User: The target is a type II toxin-antitoxin system VapC family toxin from Cyanophyceae.

Target sequence: MNVYVVDTHALAWFIGEDSRLSLQAEKILKGGELGTTQVLVPTLVLAEITHLVQKKRINVGIETVIERIDQSNGFTIIAFDFPILKAMLELPDCWDIHDRIIAATSLYYQAVLITRDNILRSYKNLNTIWD

Starting antibody Fv, each chain numbered sequentially: VH: EVQLQESGPGLVKPSQSLSLTCTVTGYSITGRADWNWLRQLPGNKLEWMGYINYGGSTYYNPSLKRRISITRDTSKNQFFLQLNSVTTEDTATYYCARISSEGGAGLDYWGQGTSVTVSS VL: DIQMTQTTSSLSASLGDRVTISCRASQDINGFVNWYQQKPDGTVKLLIYYATNLASGVPSRFSGSGSGTDYSLTISNLDQDDIATYFCQQDLFYPFTFGGGTKLEIK

Structure prediction before any mutation:
């Protein structure tokens, strides 16, 4: 049973029923709701959701997201702590800080990162999934 | 194959409401898709108006927020545009279109377009 | 709103040529760019999604490239059927927005 980490857009698109979410990502995240897969939700992802509504990048608010996570058996919220920060420091410092933290979380837990982001998907030391 | 077809009146008087229907064949509108309305204004100006997602939630262009309503009838496999209080600036060709992950999250199927003139 | 700019509104080329159509976003859109073909009769077809991916049924002589704010559509081996107006569109930010279009003519 693989452990997954979800990025901000994938989670927002899942909760908002946005059909831009890939079929594979939706299947994994539905498994998180049912408890058949384990999906880690970084606290940074939750923080970004509150911010990205203001930047008009997503159409779902934090209250809806938290409610869905609380009702789900396979979603686990993961804090950004010192061990993840140490992992982040070994990633390219030219990356956007949010991507570094999310990727570090995935590496620390030996998880598969659910992301559409081409930069993250092309990084050879990071297991990613989208299609 | 998925097909979308716009229908409705081609002429609407100022201050009235514009109502259009998009009829979808070859795919259920409750399947994983967002059902969009777009328009092409004079000068090739394509404008995204909004969508209704497969769960029934709506998202609108803020420029139209107080005038636009998108609804659906799942039993007829149709979705609808209503634009209230129209002016001559709403004269355009109107399109319905689908977003789906099968089309890479782009607008992968479009209707043929229907011309609407707002005139006294 | 994110402005998408296609500075070339009209382009003339010969059959068999290779043309490149440019599109620039007013801010970084992380590859969230789609390209559409609008034929003279008004019909619209998706060509490229997510900057570089070819849509189903689109000939491989179409390709997309770019990153950040600058994106391009390239059409190789121009065919008579390529007479159309080409639009870029971003779908990272709401509202989704389109470029002004580039009309391609075959001389």
């Amino acid at each position: 049973m693989n452990v997954y980490v979800v990025d901000t857009h994938a989670l927002a698109w899942f909760i908002g029923e946005d059909s831009r979410l890939s079929l594979q990502a939706e299947k994994i995240l539905k498994g998180g709701e049912l408890g058949t897969t384990q999906v880690l939700v970084p606290t940074l992802v939750l923080a970004e959701i509150t911010h990205l509504v203001q930047k008009k990048r997503i159409n779902v608010g934090i209250e809806t997201v938290i409610e869905r996570i609380d009702q789900s058996n396979g979603f686990t919220i993961i804090a950004f702590d010192f061990p993840i920060l140490k992992a982040m420091l070994e990633l390219p410092d030219c990356w956007d800080i949010h991507d570094r933290i999310i990727a570090a979380t995935s590496l620390y837990y030996q998880a598969v990162l659910i992301t559409r982001d081409n930069i993250l998907r092309s990084y050879k030391n990071l297991n990613t999934i989208w299609d | 194959e998925v097909q979308l077809q716009e229908s409705g009146p081609g002429l609407v008087k100022p201050s009235q409401s514009l109502s259009l229907t998009c009829t979808v064949t070859g795919y259920s509108i409750t399947g994983r898709a967002d059902w969009n309305w777009l328009r092409q204004l004079p000068g090739n100006k394509l404008e995204w108006m909004g969508y209704i997602n497969y769960g029934g939630s709506t998202y609108y262009n803020p420029s139209l927020k107080r005038r636009i309503s998108i609804t659906r009838d799942t039993s007829k496999n149709q979705f609808f545009l209503q634009l209230n209080s129209v002016t001559t600036e709403d004269t355009a060709t109107y399109y319905c279109a689908r977003i789906s992950s099968e089309g890479g999250a782009g607008l992968d199927y479009w209707g043929q377009g229907t011309s609407v003139t707002v005139s006294s | 709103d994110i402005q998408m700019t296609q500075t070339t509104s009209s382009l003339s080329a010969s059959l068999g040529d290779r043309v490149t159509i440019s599109c620039r976003a007013s801010q970084d859109i992380n590859g969230f760019v789609n390209w559409y073909q609008q034929k003279p009769d008004g019909t619209v077809k998706l060509l490229i999604y997510y900057a570089t991916n070819l849509a189903s049924g689109v000939p491989s002589r179409f390709s997309g490239s770019g990153s950040g704010t600058d994106y391009s559509l390239t059409i190789s081996n121009l065919d008579q059927d390529d007479i159309a107006t080409y639009f870029c569109q971003q779908d990272l930010f709401y509202p989704f927005t389109f470029g002004g279009g580039t009309k391609l003519e075959i001389k």

Reply: All structures and binding effects here are predicted from computer models, not measured.

User: The first trial is heavy Tyr51→Arg, in CDR-H2, where the tyrosine grazes target Asp18 and Asn59. Comment on whether it favours or disfavours binding.

Reply: It is predicted to favour binding and becomes the best design so far. The arginine only brushes target Asn59. Elsewhere, some contacts go and hydrogen bonds appear, including heavy Tyr59 to the backbone of target Lys56, so the benefit may be indirect.

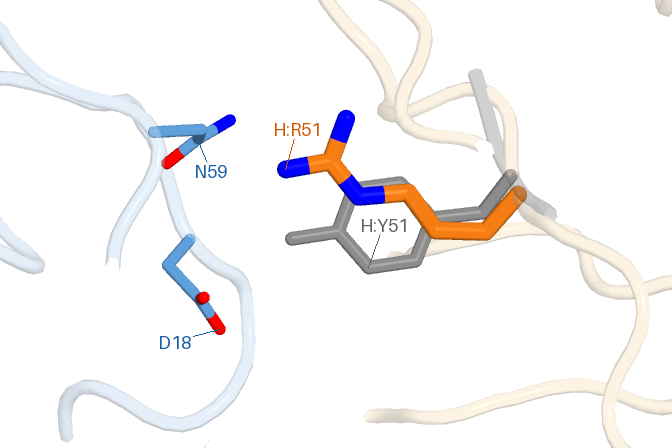
Heavy Tyr51→Arg beside target Asp18 and Asn59, with old side chains gray, new ones orange and target residues blue. Here and below, any dashes link polar atoms that lie close in one sampled model; the text goes by what most predictions agree on, which may be fewer bonds.

User: Heavy Gly104, in CDR-H3, hydrogen-bonds through its backbone to target Arg116. Can you tell me whether Gly104→Arg improves or worsens binding?

Reply: It worsens predicted binding sharply, and no reliable pose emerges. A long, positive side chain may crowd the loop or repel target Arg116. Glycine stays.

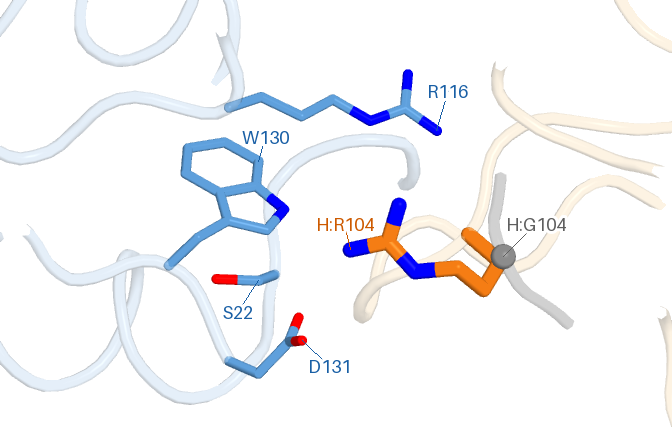
Heavy Gly104→Arg laid onto the earlier pose, near target Ser22, Arg116, Trp130 and Asp131.

User: Heavy Arg32, in CDR-H1, forms a salt bridge with target Glu26, bonds to the Leu21 backbone and rests against Leu23. Would the Arg32→Val variant bind more weakly or more strongly?

Reply: Much more weakly, the prediction says, with no dependable pose. Valine is short and its side chain cannot hydrogen-bond, so it probably leaves target Glu26 and the Leu21 backbone without a partner. Arginine stays.

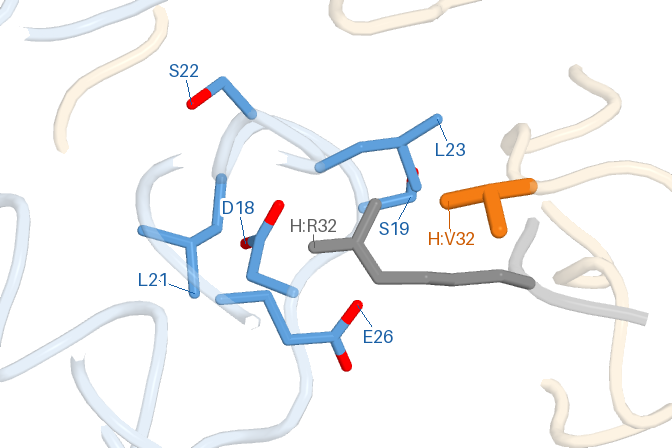
Heavy Arg32→Val with target Leu21, Leu23 and Glu26.

User: Comment on heavy Asp34→Tyr, heavy Ser101→Gly and light Gln27→Asn together. Heavy Asp34 hydrogen-bonds to target Ser19 and lies near the like-charged Asp18. Heavy Ser101 pairs backbones with target Ser19, and light Gln27 skims target Arg57.

Reply: The set is predicted to disfavour binding strongly and is dropped. The model cannot place the antibody with confidence. Tyrosine might crowd target Ser19 and glycine might loosen CDR-H3, but no single change can be blamed.

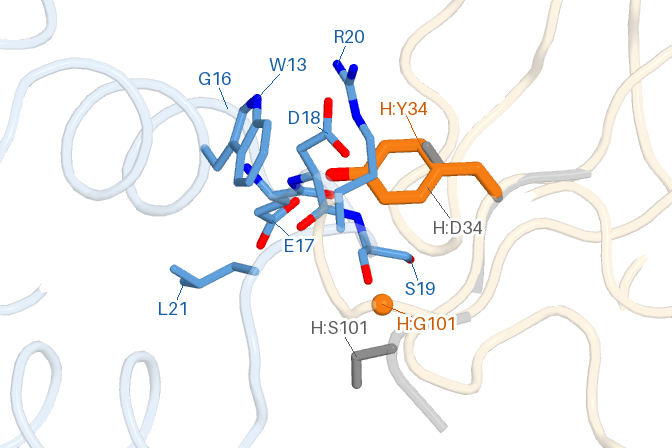
Heavy Asp34→Tyr and Ser101→Gly laid onto the earlier pose, around target Asp18, Ser19 and Arg20.

User: Light Leu92, in CDR-L3, only grazes target His9 and Arg20. Does Leu92→Asp improve or worsen binding?

Reply: It improves predicted binding greatly and gives the new best design so far. The aspartate hydrogen-bonds to target His9 and, through its backbone, to Arg20, while light Phe32 and Phe93 settle against His9. With target Arg57 also nearby, this basic patch probably suits a carboxylate better than a hydrocarbon.

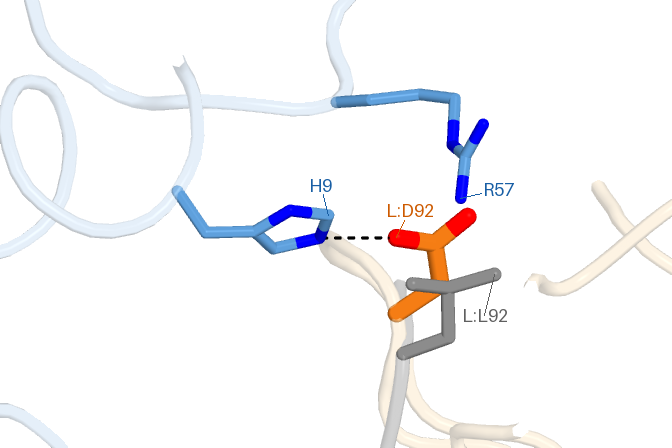
Light Leu92→Asp with target His9 and Arg57.

User: Heavy Asp34 still holds target Ser19, close to the negative Asp18. Would the Asp34→Asn variant bind more weakly or more strongly than the best design so far?

Reply: Much more weakly, by prediction, so it is set aside. Asparagine keeps the bonds to target Ser19 and adds one to Asp18, which looks helpful. Heavy Ala33 and light Asp92 each lose a backbone hydrogen bond, but heavy Ile99 gains one, and the contacts do not explain so large a drop.

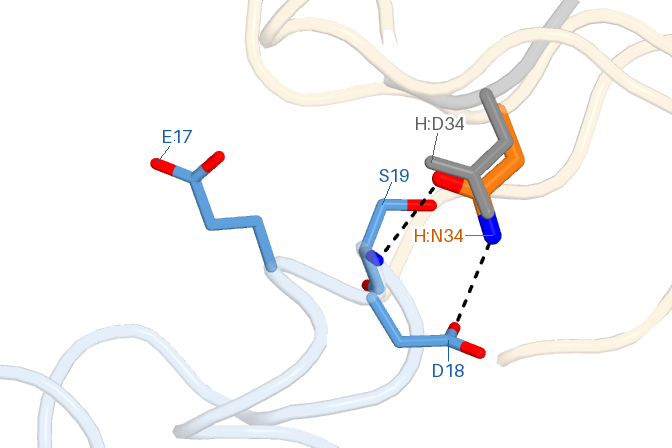
Heavy Asp34→Asn with target Glu17, Asp18 and Ser19.

User: Comment on heavy Asp34→Tyr, heavy Gly104→Asp and light Tyr94→Phe combined. The two heavy residues bond to target Ser19 and Arg116 respectively, and light Tyr94 to target Asp18 and the Arg57 backbone.

Reply: They strongly disfavour predicted binding, give no reliable pose and are not kept. Phenylalanine lacks the hydroxyl that can bond to target Asp18, and both heavy changes add bulk, so any of the three could be responsible.

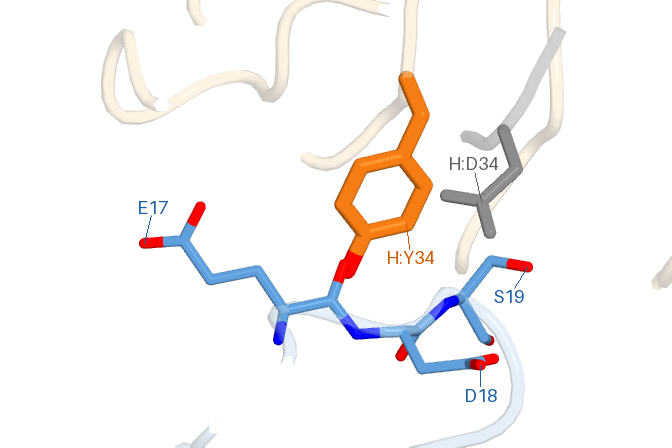
Heavy Asp34→Tyr with target Glu17, Asp18 and Ser19.

User: Can you tell me whether light Tyr94→Asp alone improves or worsens binding? This CDR-L3 tyrosine links target Asp18 and Arg57.

Reply: It worsens predicted binding, so tyrosine stays. The aspartate loses both hydrogen bonds and merely brushes target Arg20 and Arg57. Heavy Arg51 gains a salt bridge to target Asp18, but that does not compensate. Aspartate is probably too short here, and poorly matched to an acidic partner.

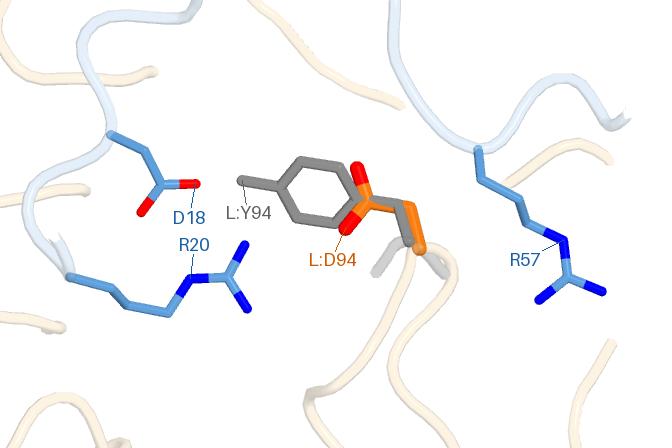
Light Tyr94→Asp with target Asp18, Arg20 and Arg57.

User: Light Asp92 bonds to target His9 and Arg20, light Phe93 lies against target His9, Leu52, Arg57 and Ile58, and light Phe96 against target Arg20. Would a variant with Asp92→Asn, Phe93→Val and Phe96→Tyr bind more weakly or more strongly?

Reply: Far more weakly in the model, which finds no convincing pose. Losing the charge, shrinking a well-packed side chain or adding a hydroxyl could each hurt, and this trial cannot separate them. None is carried forward.

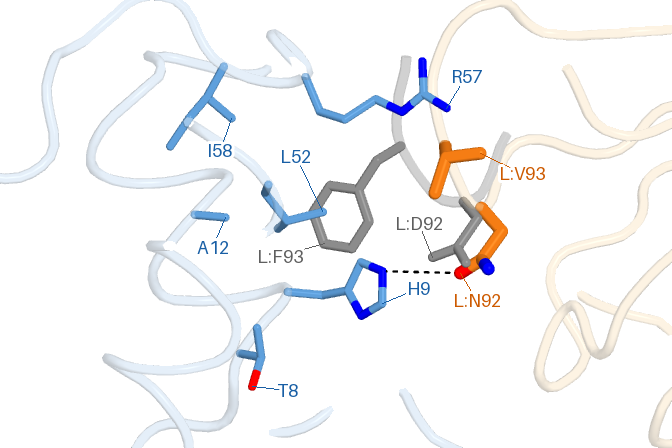
Light Phe93→Val and Asp92→Asn among target His9, Leu52, Arg57 and Ile58.

User: Comment on heavy Arg32→His, Asp34→Asn and Asn53→Phe together. Heavy Arg32 contacts target Leu21, Leu23 and Glu26, heavy Asp34 holds target Ser19, and heavy Asn53, in CDR-H2, bonds to the target Glu17 backbone.

Reply: They are predicted to favour binding, and all three enter the best design so far. Heavy His32 hydrogen-bonds to target Glu26 and the Ser19 and Leu21 backbones, keeping a polar role that valine could not fill. Heavy Asn34 bonds to target Ser19 and the Glu17 backbone, heavy Phe53 lies against target Asp18 and Asn59, and heavy Arg51 forms a salt bridge with Asp18. This trial cannot divide the credit, but since Asp34→Asn fares badly alone, its effect seems to depend on its neighbours.

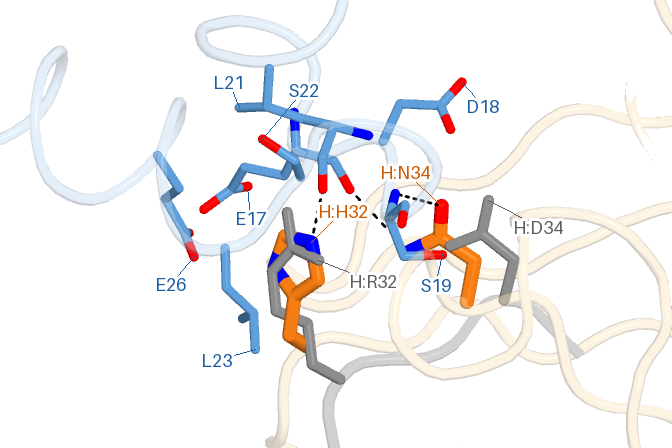
Heavy Arg32→His and Asp34→Asn with target Glu17, Ser19, Leu21 and Glu26.

User: Heavy Gly55, in CDR-H2, has only a glancing contact with target Glu17. Does Gly55→Lys improve or worsen binding?

Reply: It worsens predicted binding greatly, so glycine stays. Despite the opposite charges, lysine makes no lasting contact with target Glu17 or any other target residue, and heavy Arg51 loses its salt bridge. The loop may need a backbone shape that glycine adopts most easily.

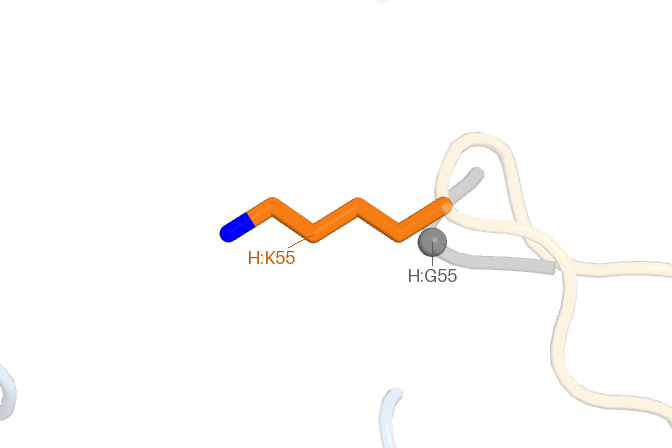
Heavy Gly55→Lys, with the old binder laid onto the new pose and no target residue close enough to draw.

User: Light Tyr50, in CDR-L2, rests on target Arg116. Light Asp92 now forms a salt bridge with target Arg57, and light Phe93 lies against target Lys55 and Arg57. Would a variant with Tyr50→Ile, Asp92→His and Phe93→Leu bind more weakly or more strongly?

Reply: Far more weakly, the model suggests, with no trustworthy pose, so it is dropped. Two aromatic rings and a negative charge disappear from beside basic target residues. That is a plausible cause, though each change's share is unknown.

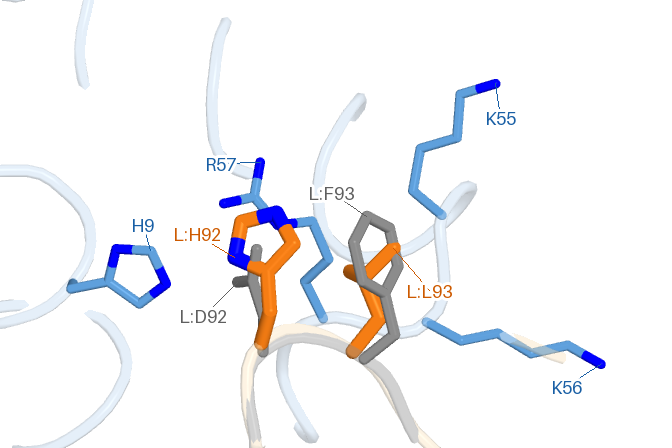
Light Phe93→Leu and Asp92→His laid onto the earlier pose, near target His9, Lys55, Lys56 and Arg57.

User: Comment on reverting heavy Phe53→Asn. The ring currently sits against target Asp18 and Asn59.

Reply: It strongly disfavours predicted binding, which shows that phenylalanine matters in this design, and it stays. Asparagine bonds to the backbones of target Gly16 and Glu17, but heavy His32 loses its bond to target Glu26 and heavy Arg51 its salt bridge to Asp18. The ring probably steadies the arrangement that supports those contacts.

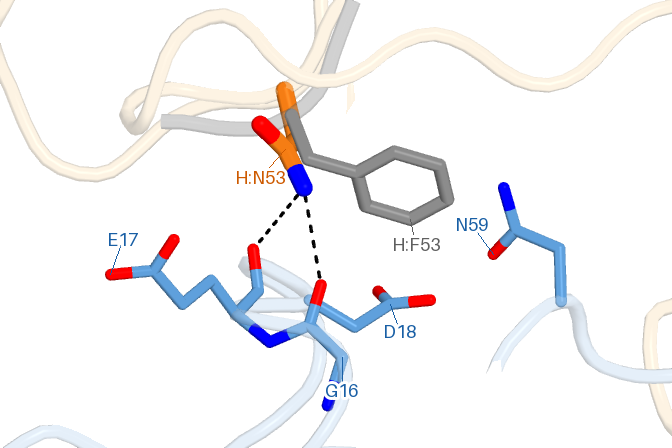
Heavy Phe53→Asn with target Gly16, Glu17, Asp18 and Asn59.

User: Can you tell me whether heavy Gly55→Leu, at the glycine skimming target Glu17, improves or worsens binding?

Reply: It worsens predicted binding sharply, leaves no reliable pose and is not kept. Charged and hydrophobic replacements both fare poorly, which suggests a need for glycine's small size or flexibility.

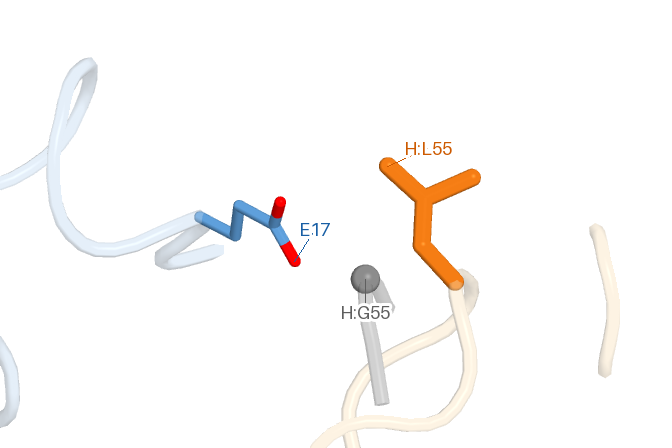
Heavy Gly55→Leu beside target Glu17.

User: Which design is best overall, and what does this target want from a binder?

Reply: The best carries heavy Arg32→His, Asp34→Asn, Tyr51→Arg and Asn53→Phe, plus light Leu92→Asp. It is predicted to bind far better than the start, with a confidently modelled interface.

Final sequence: VH: EVQLQESGPGLVKPSQSLSLTCTVTGYSITGHANWNWLRQLPGNKLEWMGRIFYGGSTYYNPSLKRRISITRDTSKNQFFLQLNSVTTEDTATYYCARISSEGGAGLDYWGQGTSVTVSS VL: DIQMTQTTSSLSASLGDRVTISCRASQDINGFVNWYQQKPDGTVKLLIYYATNLASGVPSRFSGSGSGTDYSLTISNLDQDDIATYFCQQDDFYPFTFGGGTKLEIK

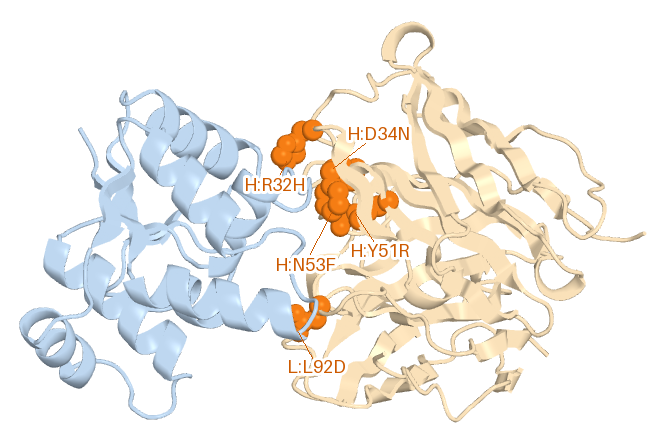
The final complex, with the target pale blue, the binder pale orange and side chains that differ from the start as orange spheres.

The predictions favour hydrogen bonding along the target loop from Glu17 to Leu21, centred on Ser19 and supplied by heavy His32, Asn34, Ile99 and Ser101. Heavy position 32 needs a donor that reaches target Glu26, such as histidine or arginine. Beside target Asp18, they favour heavy Arg51 and Phe53, with Asn34 supported only alongside His32 and Phe53.

On the light chain, they favour aspartate at 92, facing target His9 and Arg57, and tyrosine at 94, along target Lys56 to Ile58. Light Tyr50 and Phe93 also lie against basic target residues, though neither is changed alone.

The predictions argue against replacing heavy Gly55 or Gly104 with large side chains, putting valine at heavy 32 or aspartate at light 94, and trading the ring of heavy Phe53 for asparagine's hydrogen bonds.